# Nanobody variants against CutA

The target is the divalent-cation tolerance protein CutA from Candidatus Gottesmanbacteria.

Target sequence: MNIIVVPCKDLKEAKKIARFLTSHKLAVCTNIIPSIISIYRWKGRVEEGREVLLLVKTVKSKLDAAITRIKELHSYGTPDLIHWETSKDVNWLSSWIKDELGK

Starting nanobody, numbered sequentially rather than by an antibody scheme: QLQLVETGGGLVKPGGSLRLSCVVSGFDVEFHDLAWVRQAPGKELEWVSSIDGFDGATYYEDSVKGRFTISTDNAKNTLYLQMSSLKPEDTAVYYCARISHGTGEFDYWGQGTQVTVSS

Folding the sequences together gives this model.
């Protein structure tokens, strides 16, 4: 299973991206953390902001398409989308995800 | 390839009605912000109305409020402008356009459809 971390400006943006990905079979599940505090370096300064965090659960074969669509829908010009593959110990999840996304 | 194609323009008498359509390909209207923009003869482009395709929120320029209704049909991937109580001042070429998520500027345009309101 592949997880993509998607910071969003607000809840509406997170829901829009989540609904697009699930309805187009680019994700099996998404989770939204409705309030986060982001502290980061930008153009030589430390910035602080409030955001919404979207977690996208998908498979490797859908990963590039999902990232492309997220970038198209995102309000940030160049969002950095951190993603990783989960441990093989979650194999039952892989079967479920394949059944929902692979058909 | 993104494409927006307007239809439904024509000649109509004052007080009449028209429905403009904008058929969209290359992106889903459900997940984008869309607008109608018009240009009267010899005038600058004027924003008319916009819609958030995701939550359905609509916005209107003051002179058309109450007379024009913007809407979308997700199944047909189409943007509409229902115009009623038309006035000679509404005579223009009407364009549909997409509003960029990042910049808020219009990034894709149709070719336009002529609306003429004349007695």
């Amino acid at each position: 299973m592949n997880i993509i971390v998607v910071p969003c400006k607000d809840l509406k943006e997170a829901k829009k991206i989540a609904r697009f990905l699930t309805s187009h079979k680019l994700a099996v599940c998404t989770n939204i953390i409705p309030s986060i505090i982001s502290i980061y370096r930008w153009k030589g300064r430390v910035e602080e902001g409030r955001e919404v965090l979207l977690l996208v659960k998908t498979v490797k074969s859908k990963l590039d398409a999902a990232i492309t669509r997220i970038k198209e829908l995102h309000s940030y010009g160049t969002p950095d989308l951190i993603h990783w593959e989960t441990s093989k110990d979650v194999n039952w999840l892989s079967s479920w995800i394949k059944d929902e996304l692979g058909k | 390839q993104l494409q927006l194609v307007e239809t439904g323009g024509g000649l109509v008498k004052p007080g009449g009605s028209l429905r403009l359509s904008c058929v969209v390909s290359g992106f889903d209207v459900e997940f984008h912000d869309l607008a109608w923009v018009r240009q009267a003869p010899g005038k600058e482009l004027e924003w008319v109305s916009s819609i958030d395709g995701f939550d359905g929120a609509t916005y209107y320029e003051d002179s058309v409020k109450g007379r024009f209704t913007i809407s979308t049909d997700n199944a047909k991937n189409t943007l509409y402008l229902q115009m009623s109580s038309l006035k000679p001042e509404d005579t223009a070429v009407y364009y549909c356009a997409r509003i960029s998520h990042g910049t808020g500027e219009f990034d894709y345009w149709g070719q336009g459809t002529q609306v003429t309101v004349s007695s």

Every effect described here rests on a calculated assessment of a predicted interface, so structures and outcomes alike are computed rather than measured.

## CDR3 near the target's Ser75, and CDR1 at its His24

The first trial makes G102L in the binder's CDR3, where the glycine only grazes the target's Ser75. What G102L does to predicted binding is weaken it, so the starting design remains the incumbent, the best so far and the base for the next edit. The variant has no reliable placement on the target. Leucine may be too bulky here, or the loop may need a backbone shape that glycine adopts more easily.

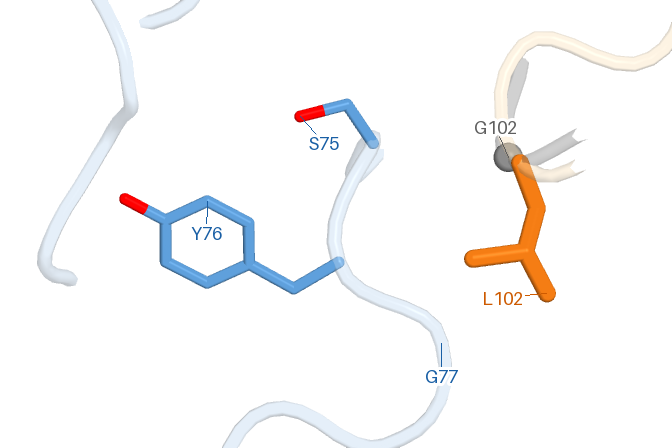
G102L laid onto the incumbent's pose, with the old residue in gray, the new side chain in orange and the target's Ser75, Tyr76 and Gly77 in blue. Dashes in these pictures mark polar contacts in a single prediction; the text counts only contacts that most of the models share.

Next comes D28S in CDR1, where the aspartate hydrogen-bonds to the target's His24. On this prediction, D28S would make binding weaker, and it is dropped. The modelled complex is too uncertain to give contacts. Serine can form hydrogen bonds, but it is shorter than aspartate and uncharged, so it probably makes a poorer partner for the histidine.

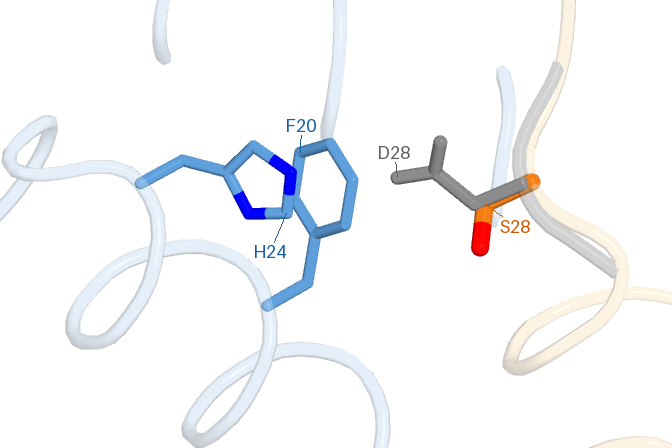
D28S laid onto the incumbent's pose, beside the target's Phe20 and His24.

D28E replaces the same aspartate, the partner of the target's His24, with glutamate. Within the binder, this change increases predicted affinity for the target, and the variant becomes the incumbent. Glu28 still hydrogen-bonds to His24, so the contacts alone don't explain the gain. I suspect the extra methylene lets the carboxylate meet the ring at a more comfortable distance or angle.

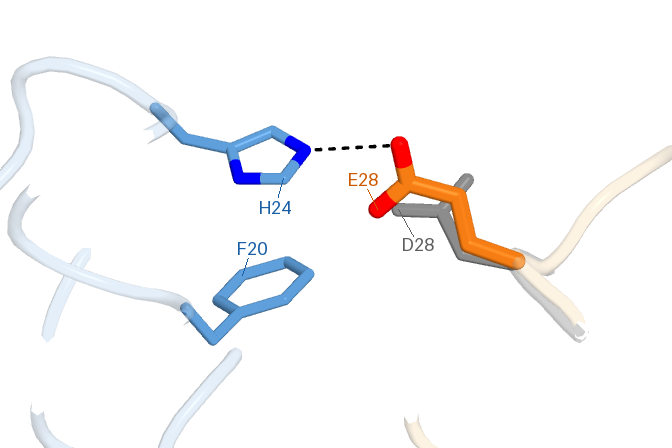
D28E with the target's Phe20 and His24.

## The rings facing the target's helices

H101Y changes a CDR3 histidine that rests against the target's Leu73. Here's my read on the prediction for H101Y: probably a large loss in affinity. The incumbent keeps its histidine. No dependable binding arrangement emerges, and one plausible reason is that the longer tyrosine cannot fit between the loop and the target.

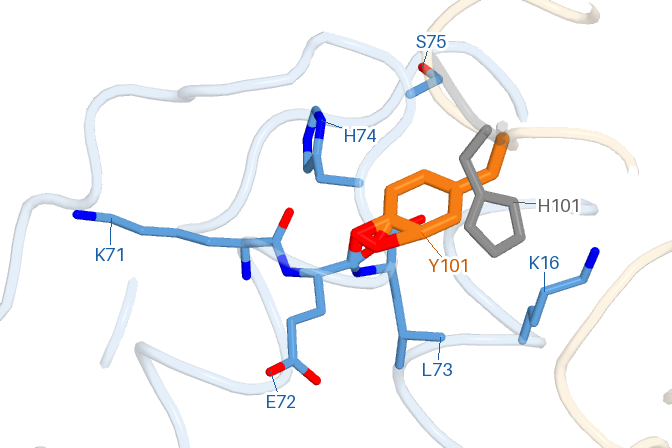
H101Y with the target's Lys16 and the stretch from Lys71 to Ser75.

Back in CDR1, F31I replaces a phenylalanine lying against the target's Lys16, Arg19 and Phe20. What F31I does to modelled binding is weaken it severely, so Phe31 stays. The variant cannot be placed with confidence. Isoleucine is hydrophobic too, which suggests that shape matters: a flat ring can lie along lysine and arginine side chains and meet another aromatic ring in a way that a branched chain cannot.

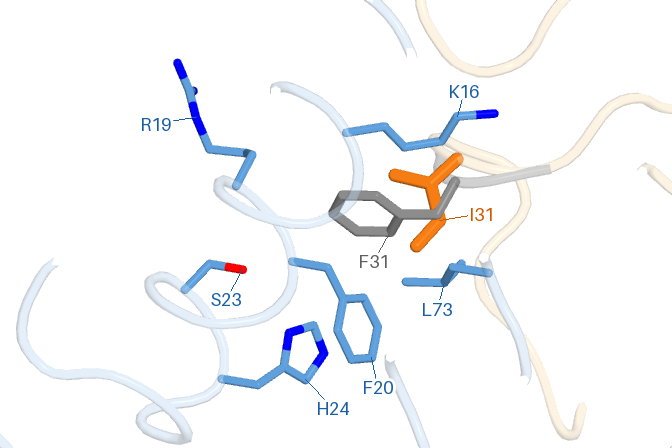
F31I laid onto the incumbent's pose, among target residues including Lys16, Arg19 and Phe20.

The next trial combines E28R and F31L, changing both the glutamate bonded to the target's His24 and the ring against its Lys16, Arg19 and Phe20. On this prediction, the pair would make binding much weaker, and neither edit is kept. There is no trustworthy structure to inspect. Arginine brings positive charge toward an already basic helix, while leucine gives up the ring; either or both could be responsible.

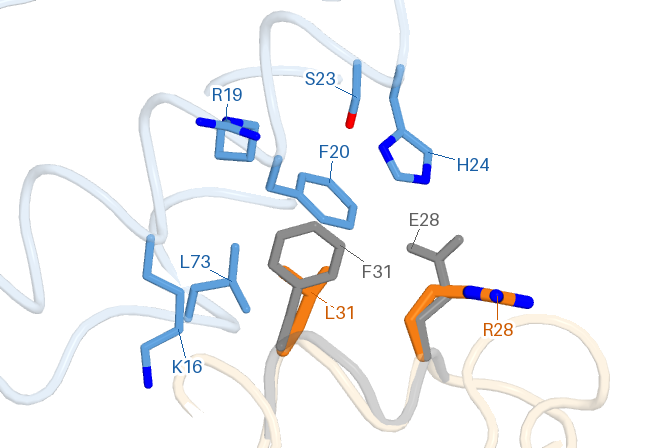
E28R and F31L laid onto the incumbent's pose, near the target's Lys16, Arg19, Phe20 and His24.

In CDR2, F54Y adds a hydroxyl to a ring that contacts the target's Lys12, Lys15, Lys16 and Arg19. The change decreases the binder's computed affinity, and the incumbent stands. Tyr54 touches only Lys16 and Arg19, and the binder's Phe31 loses its own contact with Arg19. Making room for the hydroxyl may shift the ring and disturb the side chains that these two binder positions share.

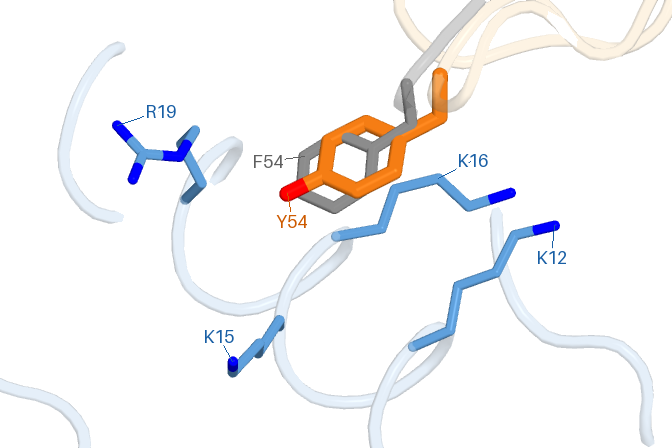
F54Y with the target's Lys12, Lys15, Lys16 and Arg19.

F54A exchanges that phenylalanine, with its contacts to the target's three lysines and Arg19, for alanine. My read on the model is probably a large loss in affinity, so Phe54 is retained. The variant finds no convincing position on the target. A methyl group presumably covers too little of those long side chains, whereas tyrosine preserves part of the packing and costs less.

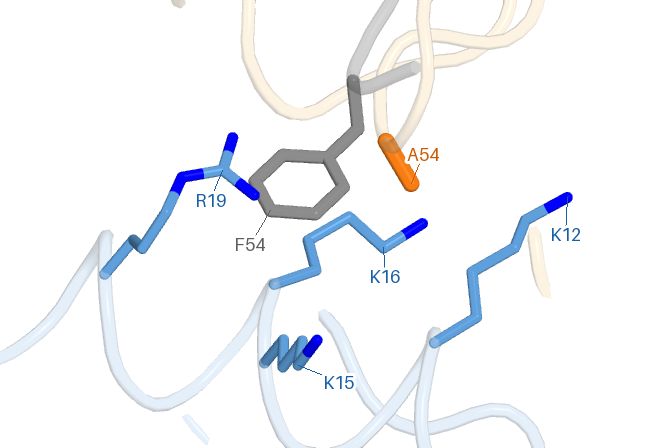
F54A with the target's Lys12, Lys15, Lys16 and Arg19.

## Around the target's Glu72 and Leu73

H101S puts serine in place of the CDR3 histidine that leans on the target's Leu73. What H101S does to predicted binding is leave it about as is, and the incumbent carries on with His101. Ser101 still touches Leu73 and adds a hydrogen bond to its backbone. The imidazole therefore seems dispensable, perhaps because the new bond makes up for it. Set beside H101Y, this suggests that the position tolerates shrinking better than growing.

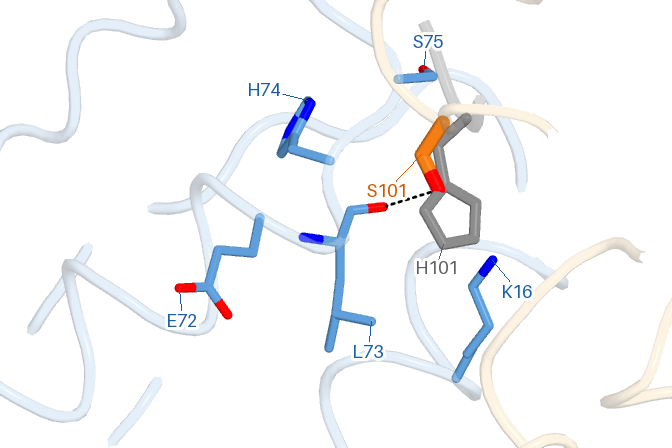
H101S with the target's Lys16, Glu72, Leu73, His74 and Ser75.

H32W changes a CDR1 histidine that makes only glancing contact with the target's Leu73. On this prediction, H32W would make binding stronger, and Trp32 joins Glu28 in the incumbent. The tryptophan lies against the target's Glu72. Its broad indole probably spans a gap that histidine leaves open, burying more surface against this helix.

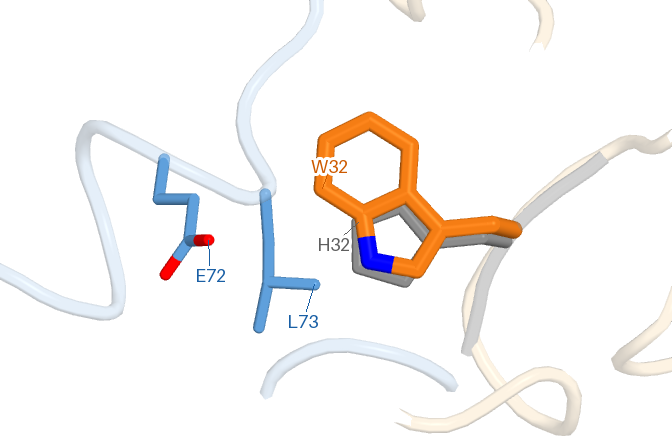
H32W with the target's Glu72 and Leu73.

## CDR2 at the target's Lys12, and the other loops

D55S edits a CDR2 aspartate that sits against the target's Lys12 and forms a salt bridge with it. Within the binder, this change sharply decreases predicted affinity, so Asp55 stays. The variant's placement is too doubtful to interpret. The likely cause is the missing charge, since a hydroxyl cannot replace an ion pair. The binder's Asp52, which pairs with the same lysine, is apparently not enough alone.

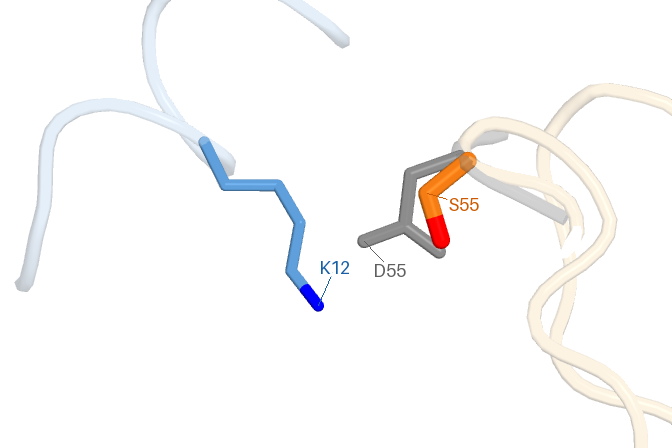
D55S laid onto the incumbent's pose, beside the target's Lys12.

F31Q and G102V come together, replacing the ring on the target's Lys16, Arg19 and Phe20 and the glycine that brushes its Ser75. Here's my read on this pair: probably a steep fall in predicted affinity. Both are discarded, and the model offers no firm contacts. A polar amide at 31 and a branched side chain at 102 each echo an earlier loss at that position, but their shares cannot be separated.

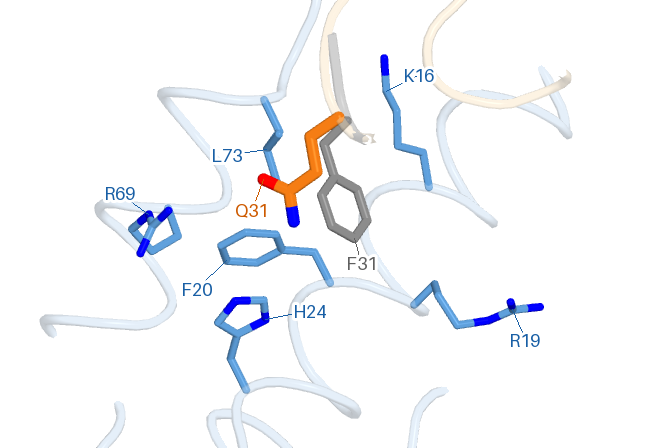
F31Q laid onto the incumbent's pose, among target residues including Lys16, Arg19 and Phe20.

W32F puts a smaller aromatic in place of the tryptophan resting on the target's Glu72. What W32F does to computed binding is weaken it, and Trp32 remains. Phe32 touches both Glu72 and Leu73. The binder's Arg98 also gains a salt bridge to Glu72, and its His101 gains hydrogen bonds to the backbones of Glu72 and Leu73, while its Phe31 loses contact with the target's Lys16.

These contacts don't explain the result, since on paper they look like an improvement. The larger indole, or the seating of Phe31, may matter more than polar bonds that must compete with water.

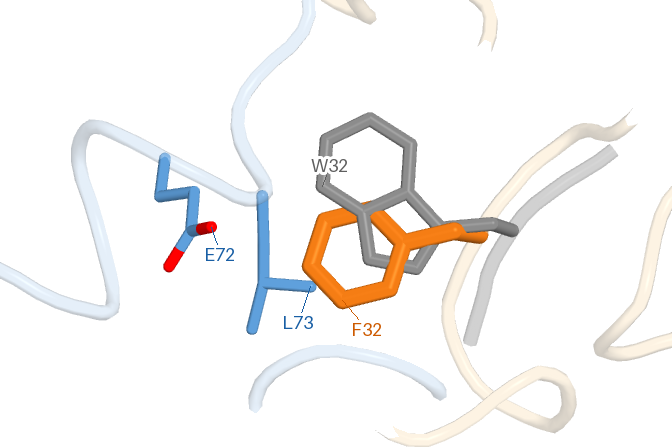
W32F with the target's Glu72 and Leu73.

Another trial pairs F31Y with G102Q. In the incumbent, Phe31 meets the target's Lys16, Arg19 and Phe20, and Gly102 just reaches its Ser75. On this prediction, the two edits would make binding far weaker, and the incumbent is unchanged. No well-defined complex results. Tyrosine keeps the ring, so the trouble could be its hydroxyl, the long glutamine at 102, or both.

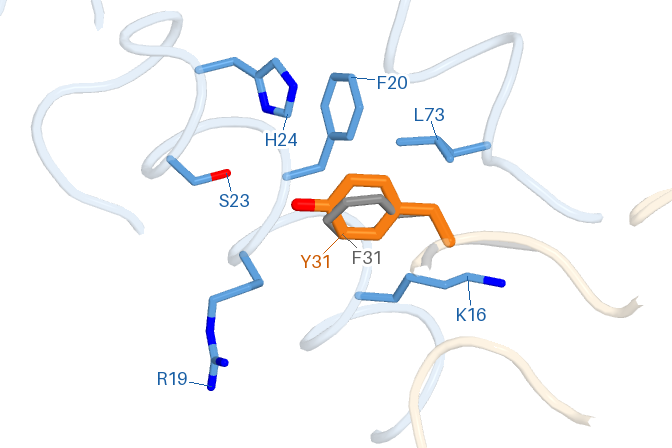
F31Y laid onto the incumbent's pose, near the target's Lys16, Arg19, Phe20 and Ser23.

D52Q and F54K both fall in CDR2. Asp52 forms a salt bridge with the target's Lys12, and Phe54 in this incumbent contacts its Lys15, Lys16 and Arg19. Together the changes greatly decrease the binder's expected affinity, and neither is carried forward. The pose is unreliable, but the chemistry suggests a reason: one edit removes a negative charge, and the other swaps a ring for a positive charge, both opposite a basic surface. The cost of D52Q alone is unknown.

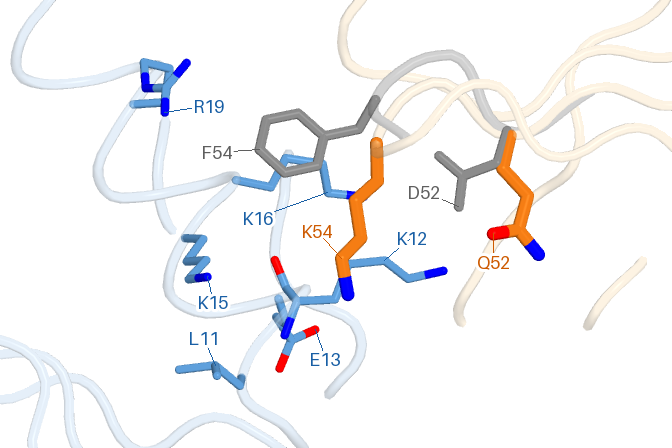
D52Q and F54K laid onto the incumbent's pose, near the target's Lys12, Lys15, Lys16 and Arg19.

H101P and G102S alter neighbors in CDR3. In this incumbent, His101 hydrogen-bonds to the target's Lys16 and rests on its Leu73, while Gly102 skims its Ser75. My read on the prediction is probably a gain in affinity, and the variant becomes the incumbent.

Pro101 keeps the Leu73 contact, and Ser102 lightly brushes the target's loop from His74 to Gly77. The binder's Arg98 gains a salt bridge with the target's Glu72, while its Phe31 loses contact with Lys16. Both shifts also accompany W32F, so neither accounts for the outcome by itself. Proline may stiffen CDR3 in a useful shape, with serine small enough to fit beside it, but the credit belongs to the pair.

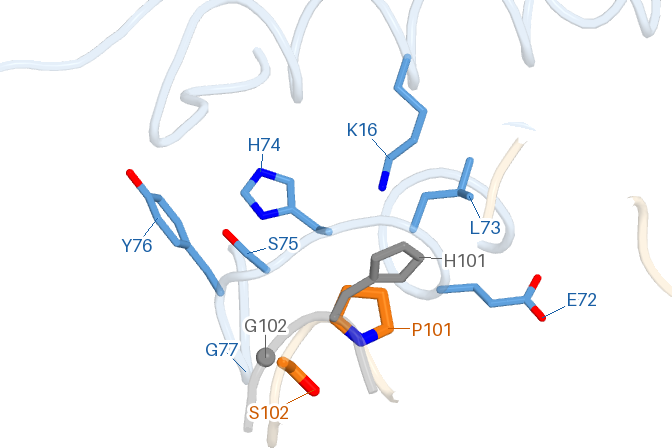
H101P and G102S with the target's Lys16 and the stretch from Glu72 to Gly77.

## The whole interface

The best design of the series carries D28E, H32W, H101P and G102S. Its predicted binding is far better than that of the starting design, though confidence in the modelled interface is only moderate.

Final sequence: QLQLVETGGGLVKPGGSLRLSCVVSGFEVEFWDLAWVRQAPGKELEWVSSIDGFDGATYYEDSVKGRFTISTDNAKNTLYLQMSSLKPEDTAVYYCARISPSTGEFDYWGQGTQVTVSS

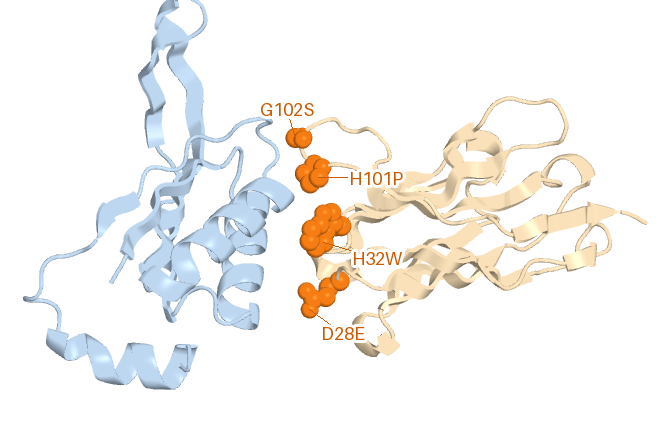
The whole final complex, with the target in pale blue, the binder in pale orange and the side chains that differ from the start as orange spheres.

Against the target's basic helix, from Lys12 to His24, the predictions favor acids for the polar tips and plain aromatic rings for the surface between them. The binder's Asp52 and Asp55 pair with Lys12, with direct evidence of importance only for Asp55. At binder position 28, glutamate suits His24 better than aspartate, and aspartate better than serine. Phenylalanine is preferred at both 31 and 54, the former against the target's Arg19 and Phe20 and the latter across its Lys12, Lys15, Lys16 and Arg19.

Around the target's Glu72 and Leu73, the predictions favor tryptophan at binder position 32 and compact residues at 101 and 102, where proline with serine is the best combination tried. The binder's Arg98 adds a salt bridge to Glu72, although no trial tests it.

The predictions argue against removing the acids, trimming either phenylalanine, adding a hydroxyl to Phe54, or placing bulky side chains at 101 or 102. Positive charge facing the basic helix also looks best avoided, though that evidence comes only from paired edits.